Shaping a minibinder against the response regulator DivK

A glutamate stood out on one helix of the site, a negative charge set among methionines, leucines and a valine, with a proline-bearing loop nearby. It belonged to DivK, a bacterial two-component response regulator of the cell cycle, and the design facing it was a 64-residue minibinder. All structures and effects described here came from a predictive model, and real binding may differ.

Target sequence: MKKILVAEDDELNRMVIKEMLALIVPNVNIEIVDNGLEAYLKLKENSYDLILTDIDMPKLDGRELLKKVKGELHLNIPIICVTAFAVTGDKERLLLEGFDDYLSKPIDMNKLGEVIRKFLGENID

Starting binder sequence: GPFPFTPEEMKEVAKQLPSPEARRLAERVLEAQKNGGRPDDFIESFYSLLRYYMRKYREKEQKQ

The two are predicted to dock like this:
Amino acid sequence: MKKILVAEDDELNRMVIKEMLALIVPNVNIEIVDNGLEAYLKLKENSYDLILTDIDMPKLDGRELLKKVKGELHLNIPIICVTAFAVTGDKERLLLEGFDDYLSKPIDMNKLGEVIRKFLGENID
Amino acid sequence: GPFPFTPEEMKEVAKQLPSPEARRLAERVLEAQKNGGRPDDFIESFYSLLRYYMRKYREKEQKQ
């Protein structure tokens, strides 16, 4: 069974993305944490197939989390940043930093579905 | 037009969402609108969810 880890510090955004994912990928296990430190601790103890993370988070931000995933934990899990702004030049810069893709806020259901299928495959019902 | 939803429309659509958490989310959106302090990216994300759900619901009705 596929498993997605989501790190989002805003309670309302966590609620929305949880419901979005339940509709898009009802057979995928979704775990949601409210900061980067909790995401890092989950990754040390569990296996995941995709990571969605904010950049701006308390305790451990999304860039620090990226470094821990790729550099400390040596995981080859796709990690997608979710950001309130795609800052000008951002996609190219975020990819150069090591993120596998990005989603801009506000999150669009169709765009979210596209990213999920891109990294988990077309047959995830 | 269809955007933004009125508070009454949001209540009706939220009742059709598949989870108690979705209903709580609609209540939180309505409360935020009363208080005038809602974050714009949250609301637009929530509207995207509602539009998707309403489109799927309407597609099922047209088949019957």

The glutamate was the target's E19, approached by the binder's S19, E21, A22 and L49. The binder's second helix lay along target E11, L12, M15 and V16, while its third reached from target L12 to L23 and along the stretch from K105 to M109. Mutations, always in the binder, were made on the running best, and each mutant was compared with it.

The first mutant was R24->E + Y53->Q. R24 had only grazed target M15, and Y53 had no lasting contact. The pair was predicted to be helpful and became the running best. E24 rested against M15 and Q53 brushed target L23, while binder P18 gained contact with target A22 and binder F42 lost target V16. A closer fit along the target helix may explain the gain, though neither mutation could be credited alone.

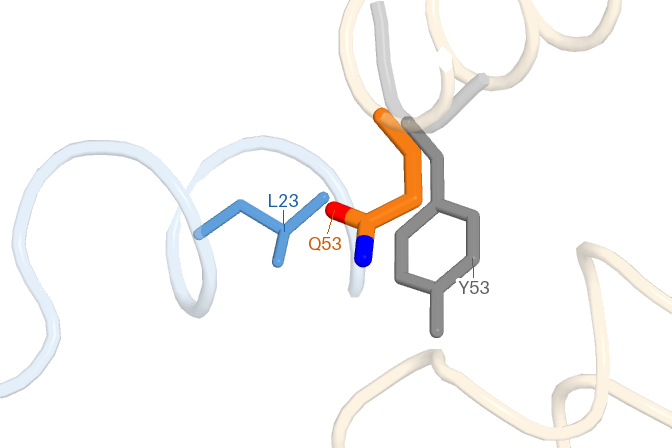
Y53->Q beside target L23, with the old side chain in gray, the new one in orange and target residues in blue. In every panel, a dashed line is a polar contact in that particular model; some don't hold up in repeat predictions, and the text doesn't count them.

L25->W + F46->M altered a leucine lying on target M15 and V16 and a phenylalanine that barely reached V16. The prediction was that this was harmful. W25 lay on L12 and M15, and M46 on V16, but binder R28 lost both its salt bridge to target E11 and its contact with L12. The bulky indole may have displaced the arginine.

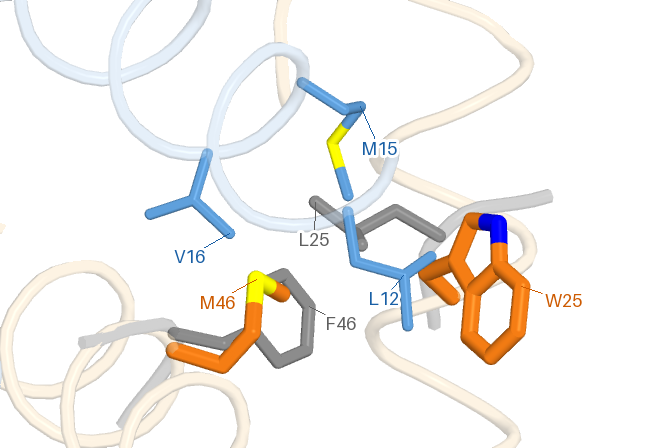
L25->W + F46->M with target L12, M15 and V16.

R28->N + R55->T replaced that bridging arginine and another that just touched target N110. These mutations were also predicted to be harmful, and the model could not place the binder with confidence. Asparagine is short and neutral, so loss of the charge pair with E11 was a plausible cause, although T55 may have contributed.

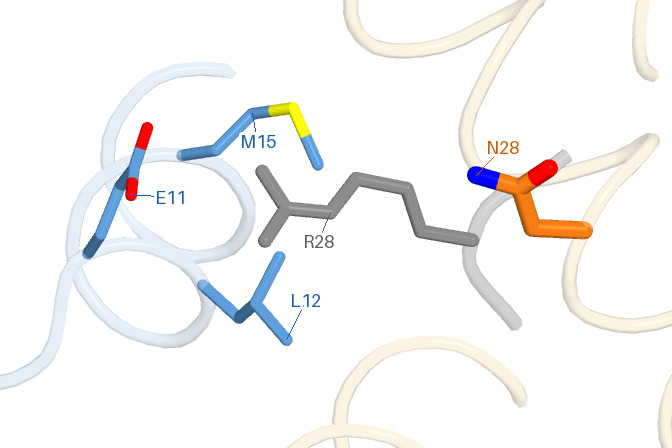
R28->N with target E11, L12 and M15.

D41->I changed an aspartate near the start of the third helix that rested against target K105. Isoleucine was predicted to be harmful, and it left the binding pose uncertain. A branched hydrocarbon may have been poorly suited to a place beside a lysine, where the helix's first turn also favors polar side chains.

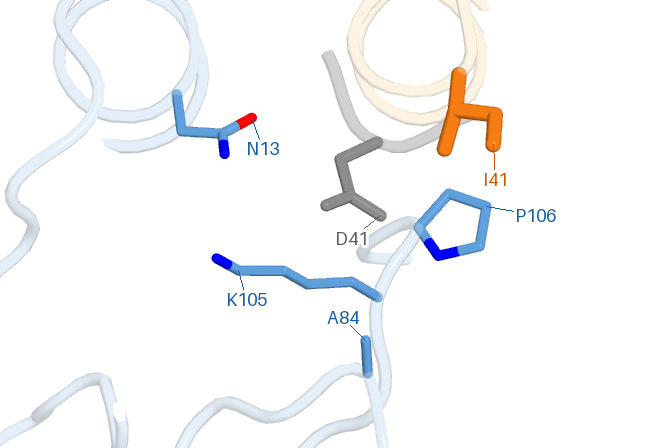
D41->I with target N13, A84, K105 and P106.

In P18->N + D40->V, the loop proline had lain on target A22 and L23, while the aspartate had no regular partner. A harmful effect was predicted, again without a reliable pose. Asparagine offers neither the rigidity nor the nonpolar ring of proline, but the share due to V40 could not be separated.

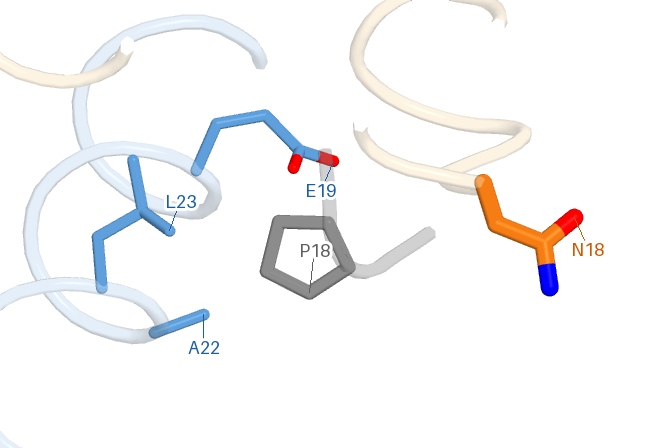
P18->N, overlaid on the earlier pose, with target E19, A22 and L23.

S19->T + L49->K involved a serine hydrogen-bonded to target E19 and a leucine nestled among target E19, M20, L23 and M109. The combination was predicted to be very harmful. No dependable complex emerged. Burying a charged amine among two methionines and a leucine is costly, which made K49 the likelier culprit.

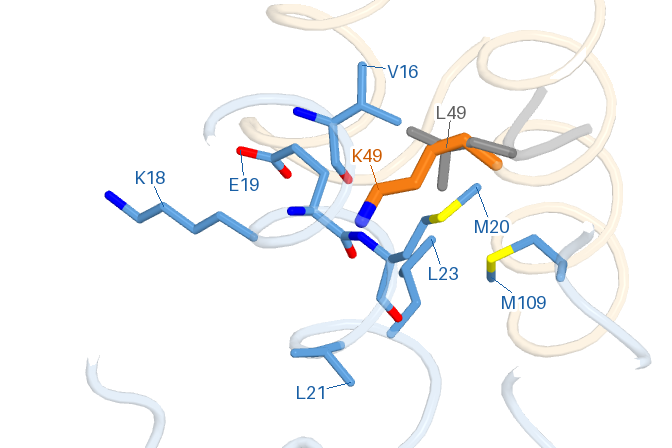
L49->K, overlaid on the earlier pose, with target V16, E19, M20, L23 and M109.

D40->S changed only the aspartate that had no steady hold on the target. It was predicted to be very harmful, and the binder's placement became doubtful. The contacts did not explain this. Perhaps the negative charge steadied the beginning of the third helix.

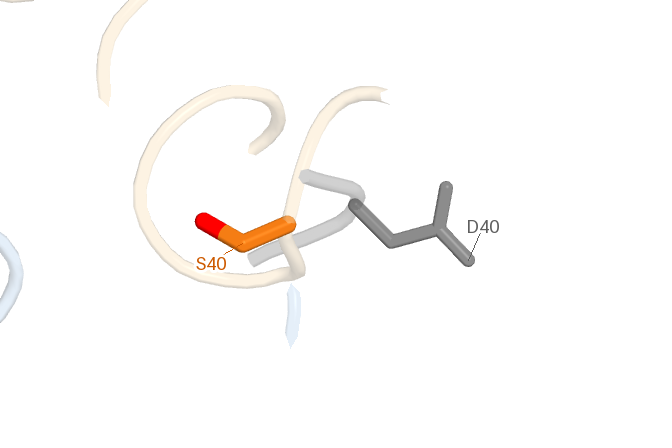
D40->S, overlaid on the earlier pose, with no target residue near enough to be drawn.

L25->Y + D41->E enlarged both the residue on target M15 and V16 and the one against target K105. For this mutant the predicted effect was strongly harmful, with no trustworthy pose. As with tryptophan, an aromatic ring may have been too large at position 25. Keeping a negative charge at 41 was not enough to preserve the complex in this pairing.

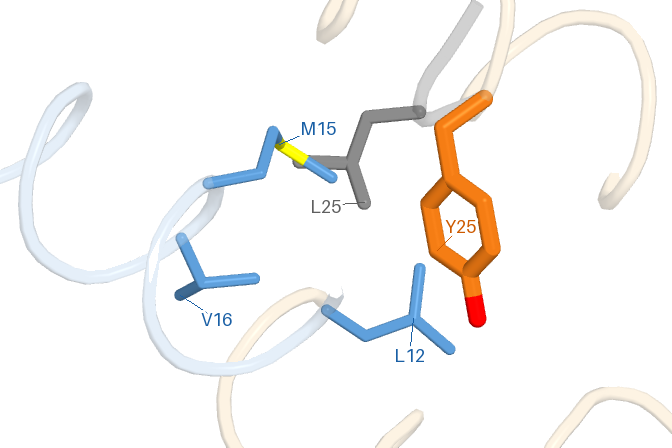
L25->Y with target L12, M15 and V16.

D41->S put a small hydroxyl side chain in place of the aspartate against target K105. It was predicted to be harmless, performing about as well as the running best, and was not carried forward. S41 touched target P106 instead. Set beside the isoleucine result, this suggested that being small and polar mattered more here than being charged.

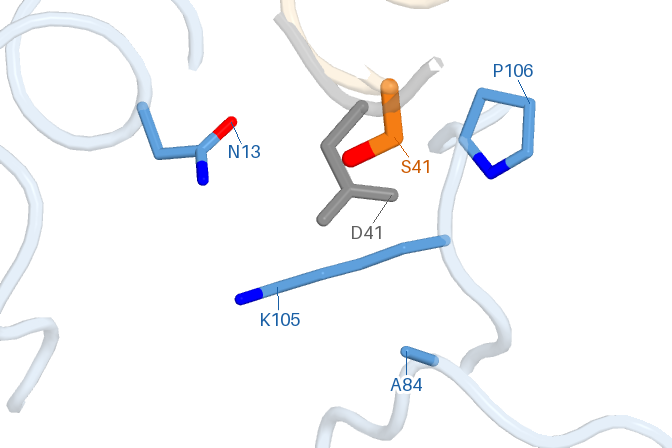
D41->S with target N13, A84, K105 and P106.

A22->H + L49->T changed the binder alanine lying against target E19 and the leucine among target E19, M20, L23 and M109. Together they were predicted to be severely harmful, and the model settled on no convincing arrangement. Histidine may have crowded E19, while threonine, shorter and more polar than leucine, probably filled the methionine-lined patch poorly.

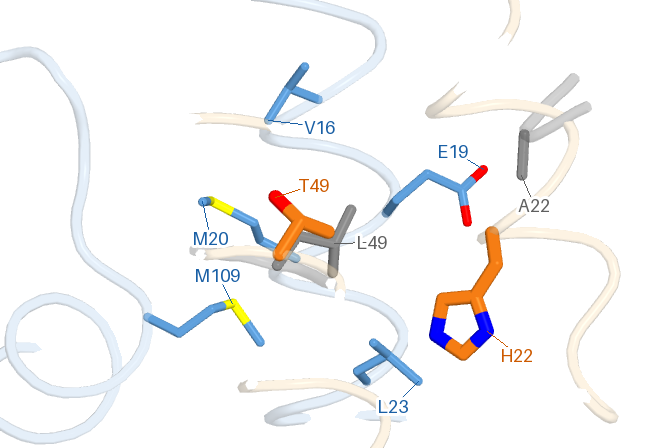
A22->H + L49->T, overlaid on the earlier pose, with target V16, E19, M20, L23 and M109.

S19->T, on its own, added a methyl group to the serine that hydrogen-bonded to target E19. This was predicted to be helpful, and the mutant became the running best. T19 kept the hydrogen bond, added one involving the backbone, and leaned on target K18 and E19. Binder A22 also gained a backbone hydrogen bond to E19. Threonine seemed to seat the loop more snugly around the carboxylate, and its success pointed to K49 as the trouble in the earlier pairing.

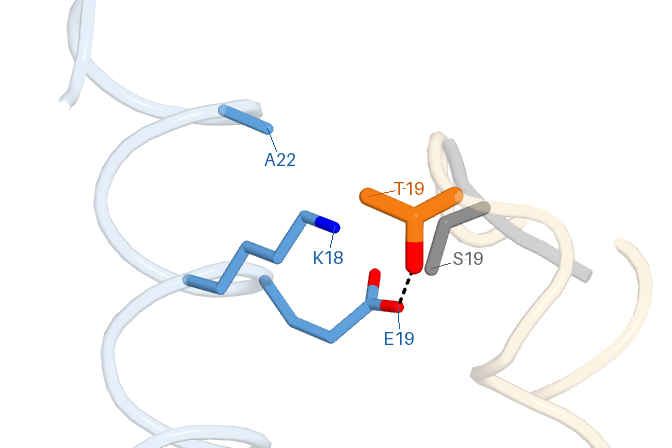
S19->T with target K18, E19 and A22.

E44->M + S48->V replaced a glutamate resting on target P106 and a serine hydrogen-bonded to target D108 and the backbone of M109. The prediction was of a very harmful change, with no secure pose. Valine has no hydroxyl and could have left those polar groups unpartnered, though the effect of M44 was not isolated.

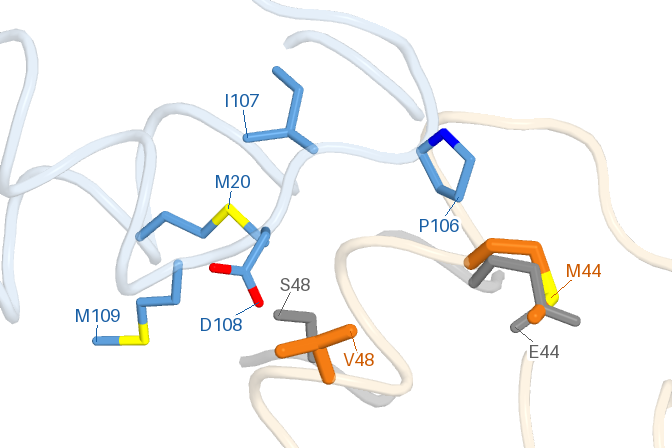
E44->M + S48->V with target M20, P106, I107, D108 and M109.

S45->N + Y52->V altered the serine bonded to the backbone of target I107 and the tyrosine covering target L23 and M109. This pair, too, was predicted to be highly harmful, and the binder could not be positioned reliably. Asparagine may have been too long for so close an approach to the backbone, and valine too short to replace the ring.

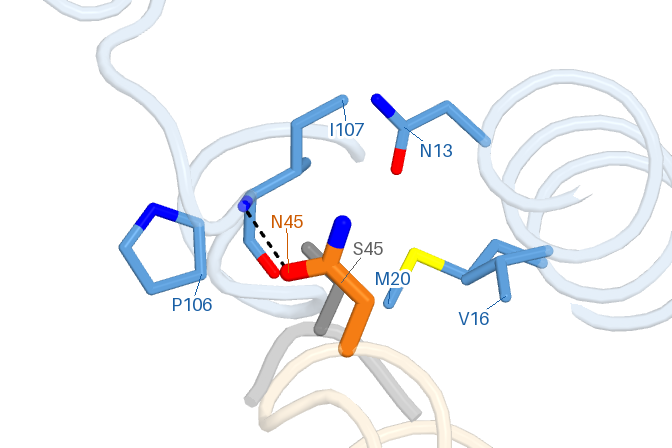
S45->N with target N13, V16, M20, P106 and I107.

T19->E + D41->M changed the threonine engaging target K18 and E19 and the aspartate against target K105. The result was predicted to be harmful. The new binder glutamate kept a backbone hydrogen bond to target E19 and touched target A22, but the other hydrogen bond and the K18 contact were gone. M41 lay on target A84 and K105. Trading a hydroxyl for a like charge beside E19 probably hurt, as may another nonpolar residue at 41.

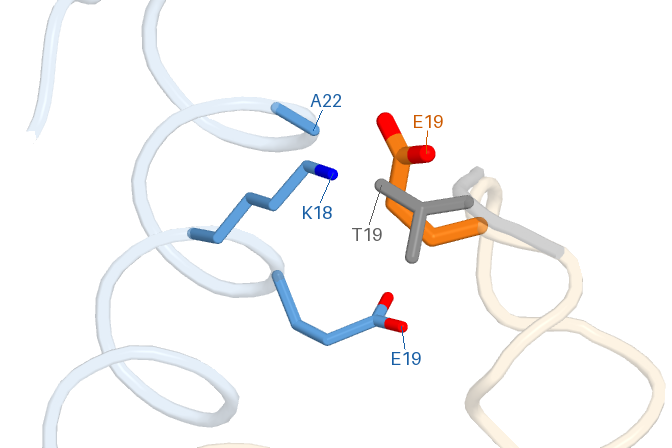
T19->E with target K18, E19 and A22.

Y52->A removed just the ring that lay across target L23 and M109. Its removal was predicted to be harmful. A52 scarcely reached M109 and no longer met L23, suggesting that this end of the interface benefited from a side chain large enough to cover both.

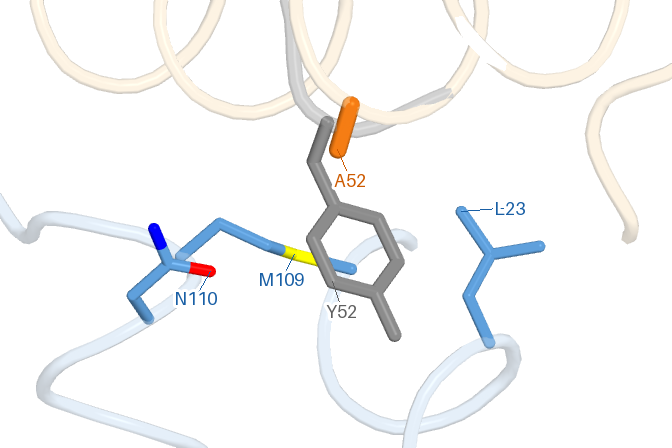
Y52->A with target L23, M109 and N110.

P39->R + F42->L changed a loop proline with no lasting contact and a phenylalanine that, in the running best, lay on target L12, N13 and V16 with a backbone hydrogen bond to N13. The two were predicted to be helpful and were carried forward. R39 formed a salt bridge with target D10, and L42 kept the packing on L12 and N13. Binder F46 now met target V16 and binder D41 reached target P106, although binder S48 lost its bond to target D108. The new charge pair and the repacking could each have contributed.

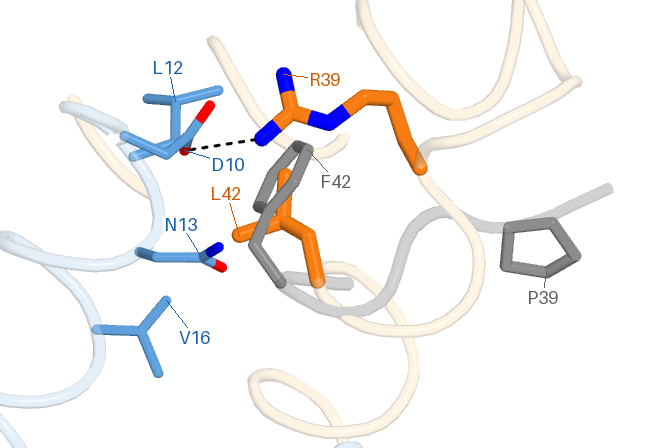
P39->R + F42->L with target D10, L12, N13 and V16.

E24->D + R28->Y shortened the glutamate on target M15 and replaced the arginine that paired with target E11 and lay on L12. A very harmful outcome was predicted. D24 fell out of steady contact, Y28 retained only L12, and binder T19 slipped off target K18. As with asparagine at 28, the missing salt bridge was a likely cause, here compounded by the shorter reach at 24.

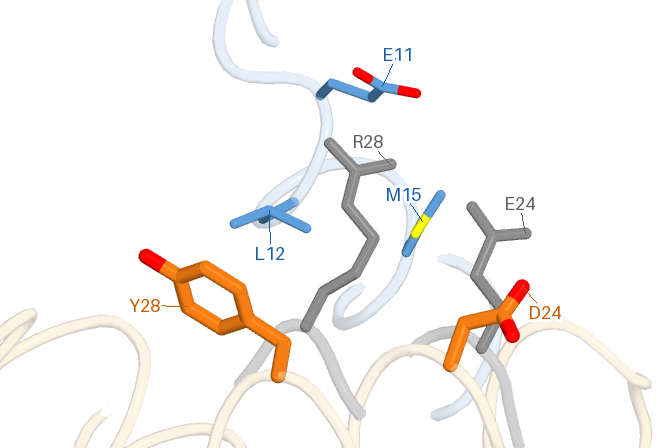
E24->D + R28->Y with target E11, L12 and M15.

P20->G + D40->P changed two binder residues that had no consistent contact with the target. The mutant was predicted to be strongly harmful. Neither new residue found a partner, while binder L17 met target E19 and binder S48 regained target D108, so the contacts gave no explanation. Altered backbone flexibility near the starts of two helices was one possibility.

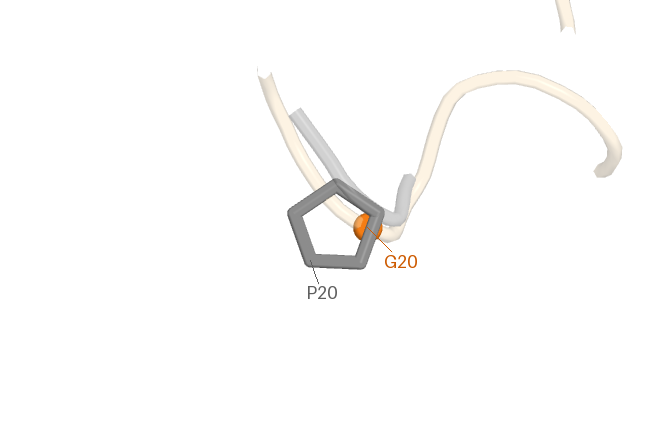
P20->G, with no target residue close enough to be drawn.

The best design overall carried S19->T + R24->E + P39->R + F42->L + Y53->Q. It was predicted to be far better than the starting binder, and its interface was modelled with confidence.

Final binder sequence: GPFPFTPEEMKEVAKQLPTPEARELAERVLEAQKNGGRRDDLIESFYSLLRYQMRKYREKEQKQ

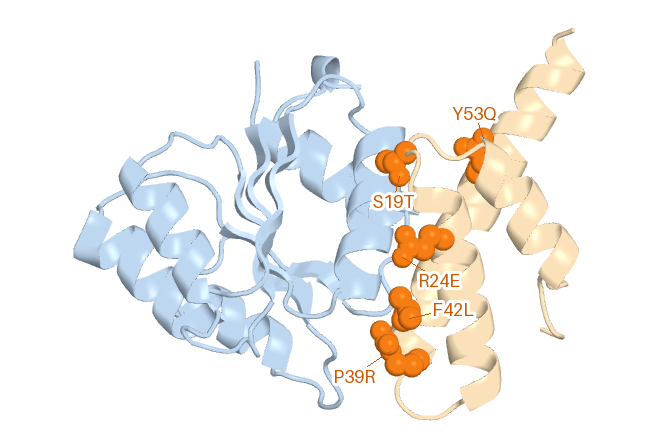
The final complex, with the target in pale blue, the binder in pale orange and the side chains that differ from the start as orange spheres.

The predictions favored a nonpolar center bordered by well-placed polar groups. Binder L25, L42 and F46 covered target L12, M15 and V16, while L49 and Y52 covered M20, L23 and M109. Position 52 needed bulk, and mutants with aromatic rings at 25 or polar residues at 49 fared badly. Around this center, the predictions favored threonine at binder position 19 for target E19, arginines at 28 and 39 for target E11 and D10, and serines at 45 and 48 for the backbone of target I107 and M109. Proline at 18 and glutamate at 24 completed the edge.

Many of these preferences came from paired mutations and remained inferences. Within that limit, the predictions argued against burying a charge at binder position 49, placing an acid at 19, or putting a large nonpolar residue at 41, where aspartate or serine served. They also favored keeping binder D40, since every mutant that replaced it did worse even though it made no steady contact with the target.